Biochemist: The target is an HTH bat-type domain-containing protein from Halomarina, possibly just one domain of it: MTVVGKLSVRAEAFDLGRALVAQGVRFELERTVQCDSPLSLWVWTNDTGDYLDRVHERTTVTLDVVDHVDGGVLCTVARDPEASGPSLFDLFADAGMTILAGGGDDERWSFEVRAENRGDVDRFQRTATDHGIDVTVEGVQRLSGPATIQSALTDCQRQTLVAAYEGGYYDTPRRATLADFGEQFDITPRAVSQRLRRGVGNLVEATLIVE

The starting binder is an antibody Fv, with each chain numbered sequentially: VH: DVQLQESGPSLVKPSQTLSLTCSVTGDSISSARWSWIRKFPGNRLEYMGYVFLSDATGYNPSLKSRISITRDTSKNQYYLDLNSVTTEDTATYYCANGRGRYWGQGTLVTVSA VL: DIVLTQSPATLSVTPGNSVSLSCRASQSVNFNLHWYQQKSHESPRLLIKYAFLLSSGIPSRFRGRGRGTRFRLSINSVETEDFGMYFCQQFHSLSRTFGGGTKLEIK

Predicted complex (target, then binder):
Amino acid sequence: MTVVGKLSVRAEAFDLGRALVAQGVRFELERTVQCDSPLSLWVWTNDTGDYLDRVHERTTVTLDVVDHVDGGVLCTVARDPEASGPSLFDLFADAGMTILAGGGDDERWSFEVRAENRGDVDRFQRTATDHGIDVTVEGVQRLSGPATIQSALTDCQRQTLVAAYEGGYYDTPRRATLADFGEQFDITPRAVSQRLRRGVGNLVEATLIVE
Amino acid sequence: DVQLQESGPSLVKPSQTLSLTCSVTGDSISSARWSWIRKFPGNRLEYMGYVFLSDATGYNPSLKSRISITRDTSKNQYYLDLNSVTTEDTATYYCANGRGRYWGQGTLVTVSA
Amino acid sequence: DIVLTQSPATLSVTPGNSVSLSCRASQSVNFNLHWYQQKSHESPRLLIKYAFLLSSGIPSRFRGRGRGTRFRLSINSVETEDFGMYFCQQFHSLSRTFGGGTKLEIK
């Protein structure tokens, strides 16, 4: 049963939040249309140049400006690839959750996420705690109406399953390997395997399991 | 209020190591990026590299085999070492903060026999 | 390596007139471009950050625009203190390449 979770986390509880904290700044996530695209973030503040300078001078985070309006800049977020442990956003993805909306300020970040069920939200919260990130679940609500096949899969799961089918991964004998898709999607073969397993599980639940 | 000052020799012989010091006042070097830039005769500027948290560095690929940028947070100074210099390394050397807001006055280093 | 080409190499102008300086990158640098002014015997002075953001303390007659590979620095109503060298710098790559400069001189 698909649910929408409302989550919050203190800005100082996760690496990106700590790096971006400053008085008078607000953030809004922007959706990307591509799987595994860089995180895109609107930054709203009175002096965007000064803010960007402080972030780039004092942290390992890079905010690459890709657009701007009065009072705000749209940035892609790059972080040190040598950083230890998964980011908060990696944890969302690993839990199979889709971020529907997100943003924050110098005190807290809030997220609205879609998950397969309440248990996944609870598991995410436990995983985040294991990585030292204290996430508050503000609420969980069921989506009304039946899920479609498209709503049962994340965009990344759908793209990867389609690529695997068309590439012959499901043929006997196989015409492709996990490594081929890892190269195509710029992720590890293990990440491809995990994505395919979750996608198939979601399809089985959505199409074959009747209750 | 942030001020940077280069110091070191004005003359270096070929094949030696060019060593410069940047002294910073008005800010702590321990929590920010600090850069070296040089200006050749003929007004050509070249970014050399930076030093940052945990002594992490980023160098211009053209210099990577010869350059070392280090820091001493107790003295609030950071350093440039450029190995195996030639006459083509004759330039005015500047220290600057990572985003180029604050610059030192520059020091001319001549490489000649 | 990302090459920045500035044009013209020299621009002669009568004070009070407006000018526009060009910087072209060999590949996209998005908005990762600064403009500097350098007068004789002085250190570079940061004028424009991120292609379009005016640096603190810089007069509003300076204006930057552009993205990707084509950038311009405009000076509206040039004043006598504006004469000198102007450089663009990309910071998209570790080389953080500078342009060759444009000399703005009195006509």

Where does it sit?

Structural biologist: On a target helix spanning T48 to R58, the following loop, and a strand from T62 to H68. Heavy D27 and S31 engage target R58, heavy F52 lies against target R58 to T60, and heavy R99 and light K49 form salt bridges with target D53. Light Y50 meets the helix, while light F31 and F52 cover the strand. All structures and binding changes here are computed by a model, not measured.

Biochemist: What happens with light Y50→F/F52→L, both in CDR-L2?

Structural biologist: The modelled interaction gets much weaker. Light Y50 rests on target L52 and H56 and hydrogen-bonds to the histidine, while light F52 lies against target V65 and H68. The candidate removes a hydroxyl from one and the ring from the other. Either loss could matter, but there is no reliable pose to inspect.

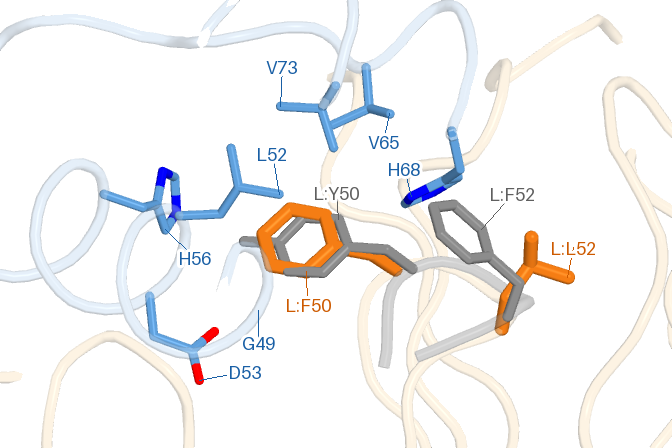
Light Y50→F/F52→L near target L52, H56, V65 and H68, with old side chains gray, new ones orange and target residues blue. Throughout, dashed lines are the polar contacts of just the one model drawn; some don't hold up in repeat predictions, and the text doesn't count them.

Biochemist: And light F31→L/F52→V?

Structural biologist: That is predicted to be deleterious. Light F31, in CDR-L1, spans target V65 to H68, beside light F52. Smaller aliphatic side chains probably cover this stretch less well than two rings, though the model cannot place the candidate with confidence.

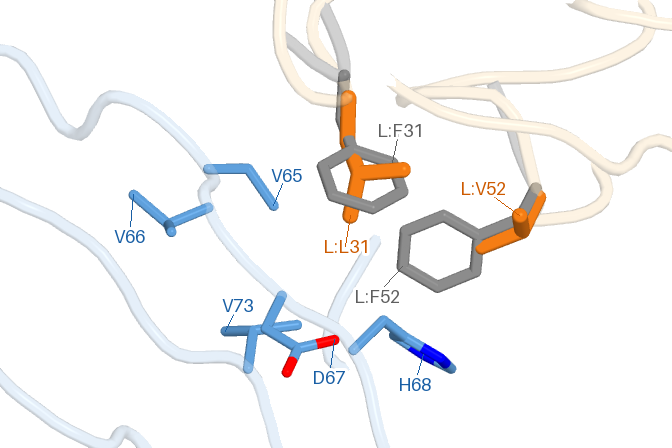
Light F31→L/F52→V beside target V65, V66, D67 and H68.

Biochemist: How about heavy S31→D with light N30→Y/Y50→V/F52→N?

Structural biologist: The modelled interaction weakens sharply, and no dependable pose emerges. Originally heavy S31 hydrogen-bonds to target R58, and light N30 only grazes target V65. Removing both CDR-L2 rings is a plausible cause, but the replacements cannot be judged separately.

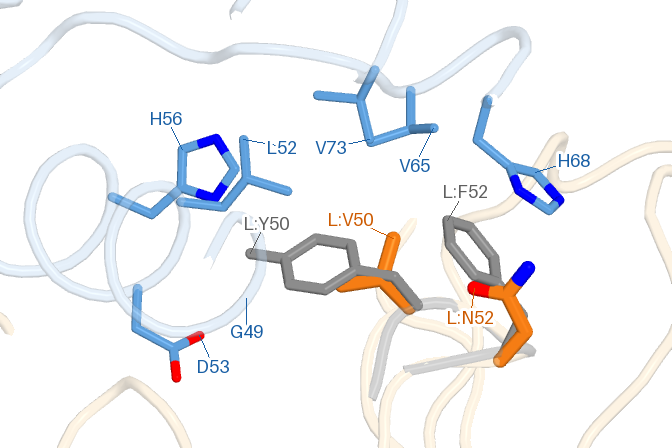
Light Y50→V/F52→N laid onto the earlier design's pose, near target L52, H56, V65 and H68.

Biochemist: What about heavy R33→P with light F31→N?

Structural biologist: The pair is predicted to be strongly deleterious. Heavy R33, in CDR-H1, donates a hydrogen bond to the backbone of target H56, which proline cannot do. Asparagine at light 31 offers little of the ring's surface for target V65 to H68. With the placement uncertain, both remain suspects.

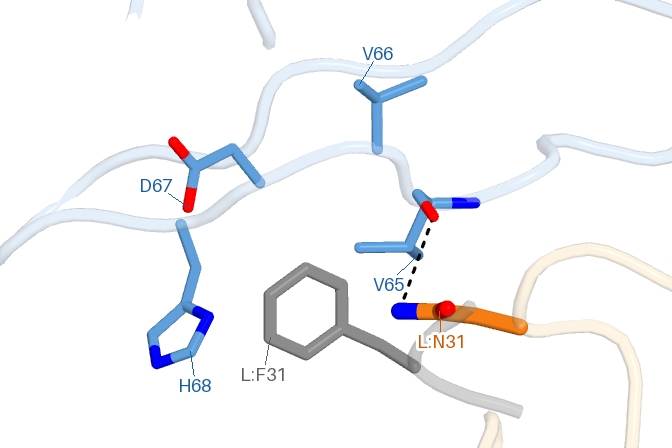
Light F31→N next to target V65 to H68.

Biochemist: And heavy F52→Y with light F52→M?

Structural biologist: Again the modelled interaction is far weaker, without a trustworthy pose. The heavy ring, in CDR-H2 against target R58 to T60, gains a hydroxyl, while the light ring against target V65 and H68 becomes a flexible chain. Every candidate lacking that light ring has scored lower so far, but always with other replacements. The starting design remains the current lead.

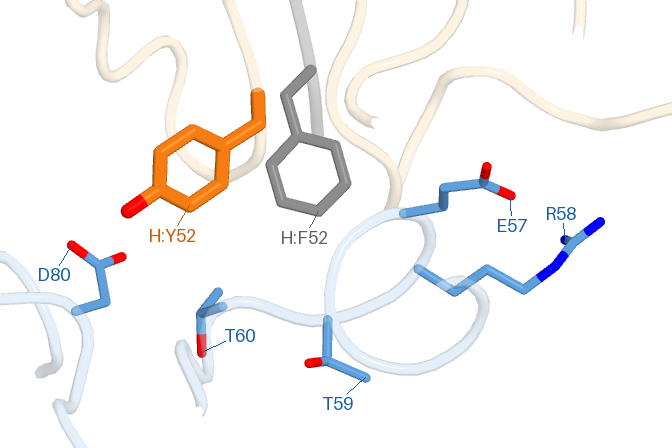
Heavy F52→Y near target R58, T59 and T60.

Biochemist: What does light N30→H/F31→Y do?

Structural biologist: It is predicted to be beneficial. Where the asparagine only brushed target V65, light H30 rests against target D64 and hydrogen-bonds to it. Light Y31 keeps an aromatic face on target V65, V66 and H68. Light N32 also gains a hydrogen bond to target D64, and heavy A32 reaches target E57, while light R67 loses its bond to the target V66 backbone. Pairing the aspartate with donors may help, though neither replacement is isolated. This becomes the current lead.

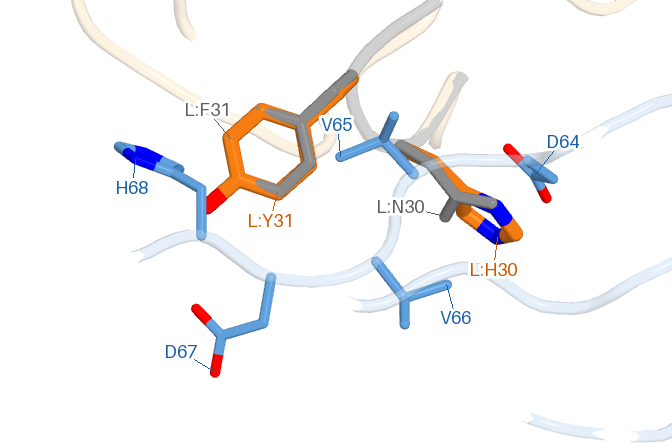
Light N30→H/F31→Y along target D64 to H68.

Biochemist: How does heavy F52→G with light Y50→R compare?

Structural biologist: The modelled interaction gets much weaker, with no convincing pose. In the current lead, heavy F52 covers target E57 to T59, and light Y50 rests on target L52. Glycine removes the first side chain entirely, and arginine brings a charge beside a leucine. Either could be responsible.

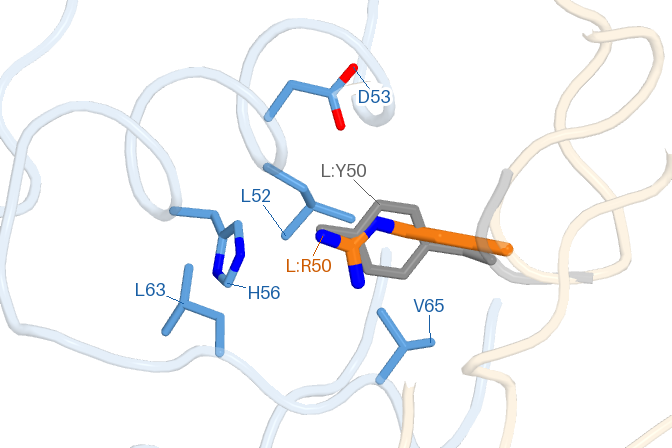
Light Y50→R near target L52, D53 and H56.

Biochemist: And heavy F52→N with light H30→K?

Structural biologist: Together they are predicted to be neutral. Heavy N52 only skims target T60, but neighbouring heavy L53 takes up packing on target R58 to T60, perhaps compensating. Light K30 gives up the bond to target D64 and just grazes target V65, and heavy R33 loses its bond to target H56. Neither original side chain seems indispensable. The current lead stays.

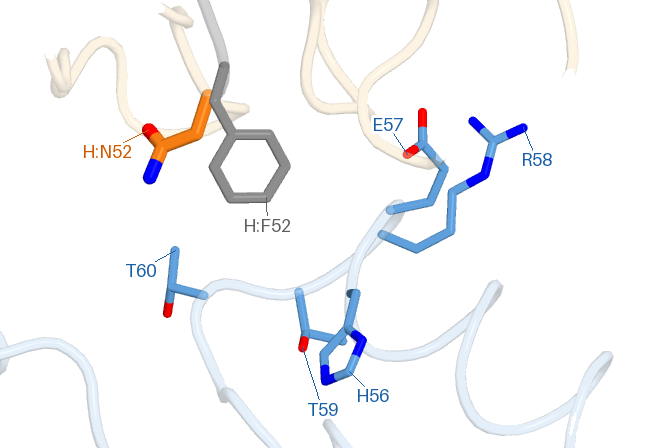
Heavy F52→N beside target E57 to T60.

Biochemist: What about light F52→W alone?

Structural biologist: The modelled interaction is about unchanged. The phenylalanine in the current lead touches only target H68, whereas the larger indole also reaches target T48, V65 and V73. Light Y31 gains a backbone hydrogen bond with target V65, but light K49 loses packing on target G49 and D53. Those changes may cancel, and the replacement is not kept here.

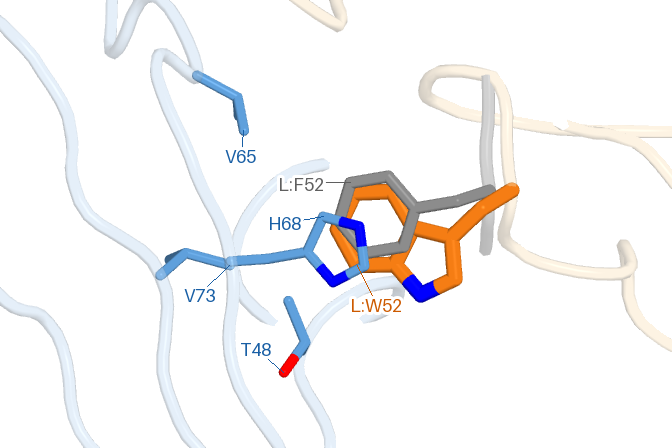
Light F52→W among target T48, V65, H68 and V73.

Biochemist: And heavy F52→H?

Structural biologist: Neutral, the model predicts. The histidine lies on target T60 instead of E57 to T59, and heavy L53 picks up target R58. Small contacts come and go elsewhere. This position apparently tolerates a polar ring, but the current lead stands.

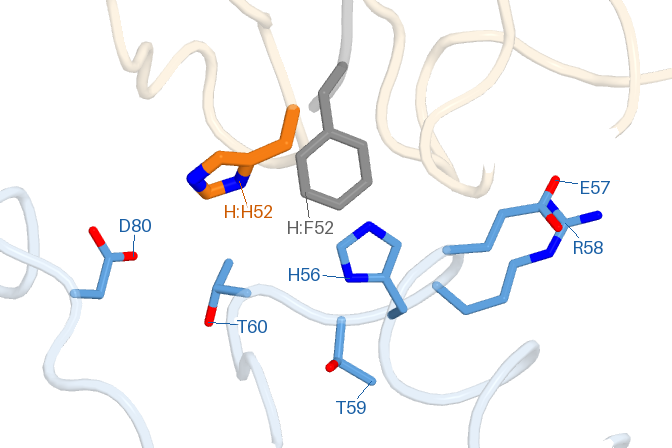
Heavy F52→H near target E57 to T60.

Biochemist: What of light F52→R?

Structural biologist: It is predicted to be strongly deleterious, and this time a single replacement is responsible. The ring against target H68 is gone, and the model finds no secure pose. A flexible, charged chain probably suits the patch around target V65, H68 and V73 poorly. An aromatic preference would fit the earlier candidates too.

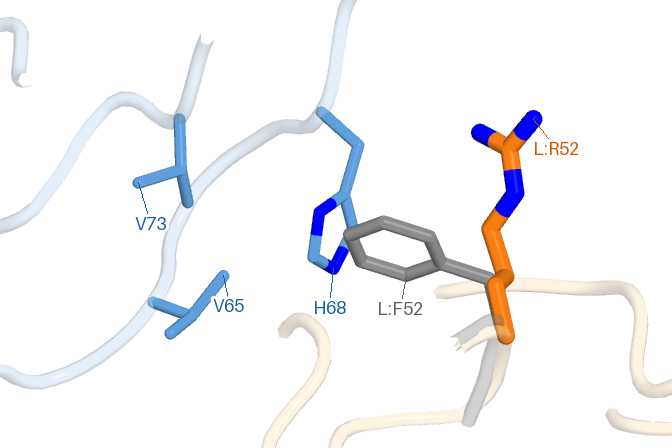
Light F52→R facing target V65, H68 and V73.

Biochemist: How does light F52→W/L53→I fare?

Structural biologist: The modelled interaction gets stronger. The tryptophan again spans target T48, V65, H68 and V73. Light L53 made only glancing contact with target T48, G49 and L52, whereas isoleucine settles against T48 and G49. Since tryptophan alone is predicted to be neutral, isoleucine makes the difference, at least in its company. Branching near the backbone may suit the surface that the target's glycine leaves open. Both enter the current lead.

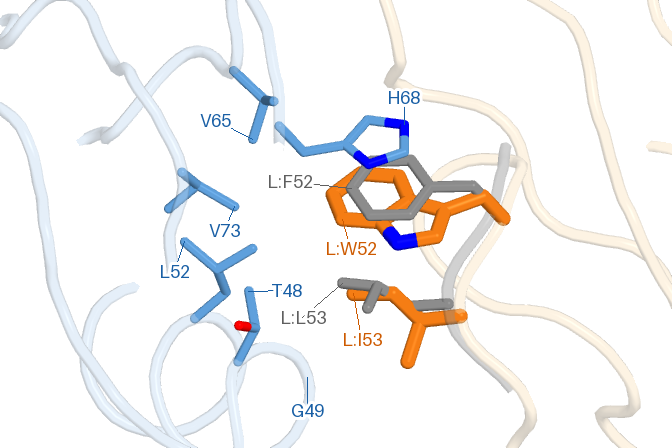
Light F52→W/L53→I near target T48, G49, V65, H68 and V73.

Biochemist: And heavy F52→L?

Structural biologist: This replacement is predicted to be beneficial, and the pose shifts. Leucine sits on target T60, where the ring covered E57 to T59. Heavy A32 now makes a backbone hydrogen bond with target E57 and packs against T59, and heavy R33 lies on target H56. Light H30 lets go of target D64, and heavy R99 stops packing on target D53. A compact nonpolar side chain may let CDR-H1 settle closer to the helix end. It is carried forward.

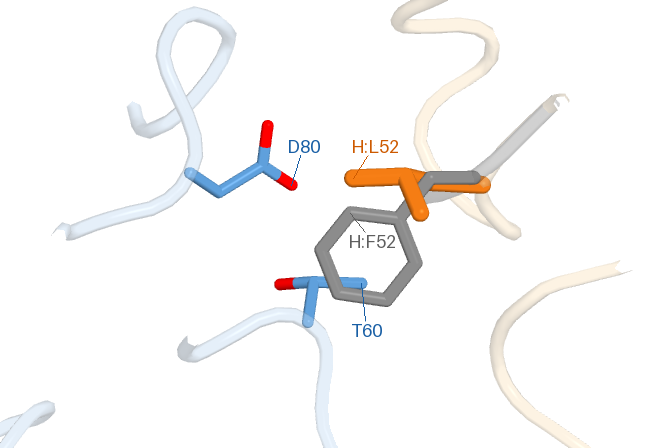
Heavy F52→L near target T60 and D80, with the previous binder laid onto this candidate's pose.

Biochemist: What about heavy N97→S/R99→I/Y102→R with light H92→F, all in the third CDRs?

Structural biologist: The modelled interaction strengthens. Heavy S97 hydrogen-bonds to target E57, which the asparagine hardly reached. Heavy I99 keeps the packing on target H56 but drops the salt bridge that arginine made to target D64 in the shifted pose. Light F92 rests on that aspartate, where histidine had no consistent contact. Heavy R102 makes no lasting contact, and the tyrosine only brushed target E57. The credit cannot be divided, so the whole set joins the current lead.

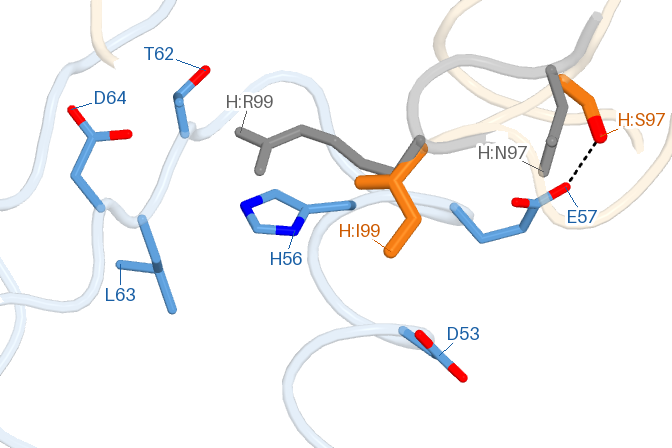
Heavy N97→S/R99→I near target H56, E57 and D64.

Biochemist: And light Y50→N/I53→V?

Structural biologist: That is predicted to be severely deleterious, leaving no reliable pose. Light Y50 lies on target L52 and V65 and hydrogen-bonds to H56, and asparagine is probably too short to do all that. Valine also trims the side chain that meets target T48 and G49. The two effects are inseparable, and the current lead stays.

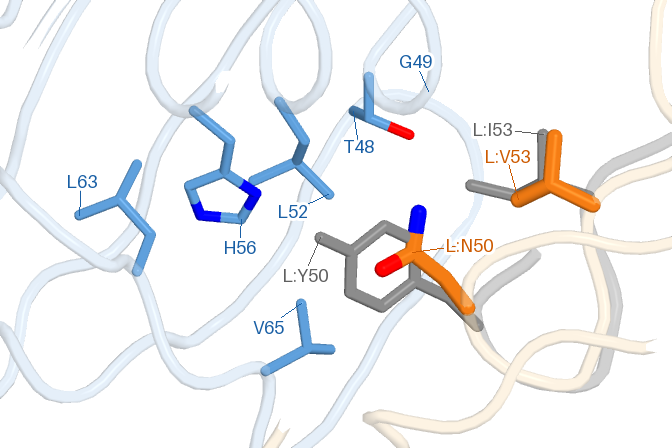
Light Y50→N/I53→V near target T48, G49, L52, H56 and V65.

Biochemist: Which design comes out best overall?

Structural biologist: The one carrying heavy F52→L/N97→S/R99→I/Y102→R and light N30→H/F31→Y/F52→W/L53→I/H92→F. Its modelled interaction is much stronger than at the start, and the interface is predicted with confidence.

Its sequence is: VH: DVQLQESGPSLVKPSQTLSLTCSVTGDSISSARWSWIRKFPGNRLEYMGYVLLSDATGYNPSLKSRISITRDTSKNQYYLDLNSVTTEDTATYYCASGIGRRWGQGTLVTVSA VL: DIVLTQSPATLSVTPGNSVSLSCRASQSVHYNLHWYQQKSHESPRLLIKYAWILSSGIPSRFRGRGRGTRFRLSINSVETEDFGMYFCQQFFSLSRTFGGGTKLEIK

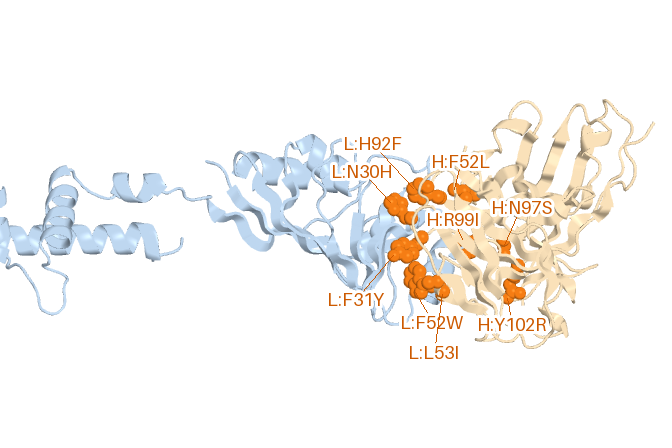
The whole final complex, with the target pale blue, the binder pale orange and side chains that differ from the start as orange spheres.

Biochemist: So what does this target want from a binder?

Structural biologist: The predictions favor light-chain aromatics across its helix and strand: tyrosine at 31 along target V65 to H68, tyrosine at 50 between target L52, H56 and V65, and phenylalanine or tryptophan at 52 against target H68. With that tryptophan, they favor isoleucine at light 53 over target T48 and G49.

On the heavy chain, they favor leucine at 52, with A32 and R33 hydrogen-bonding to the target backbone around the helix end. The best design also offers target E57 small hydrogen-bonding partners in heavy S31 and S97, covers target H56 and D64 with heavy I99 and light F92, and pairs target D53 with light K49, though none of these is tested alone.

The clearest thing to avoid is arginine at light 52. Every candidate that removes a ring at light 31 or 52, or replaces light Y50, is also predicted to be deleterious, although the others all involve several replacements at once.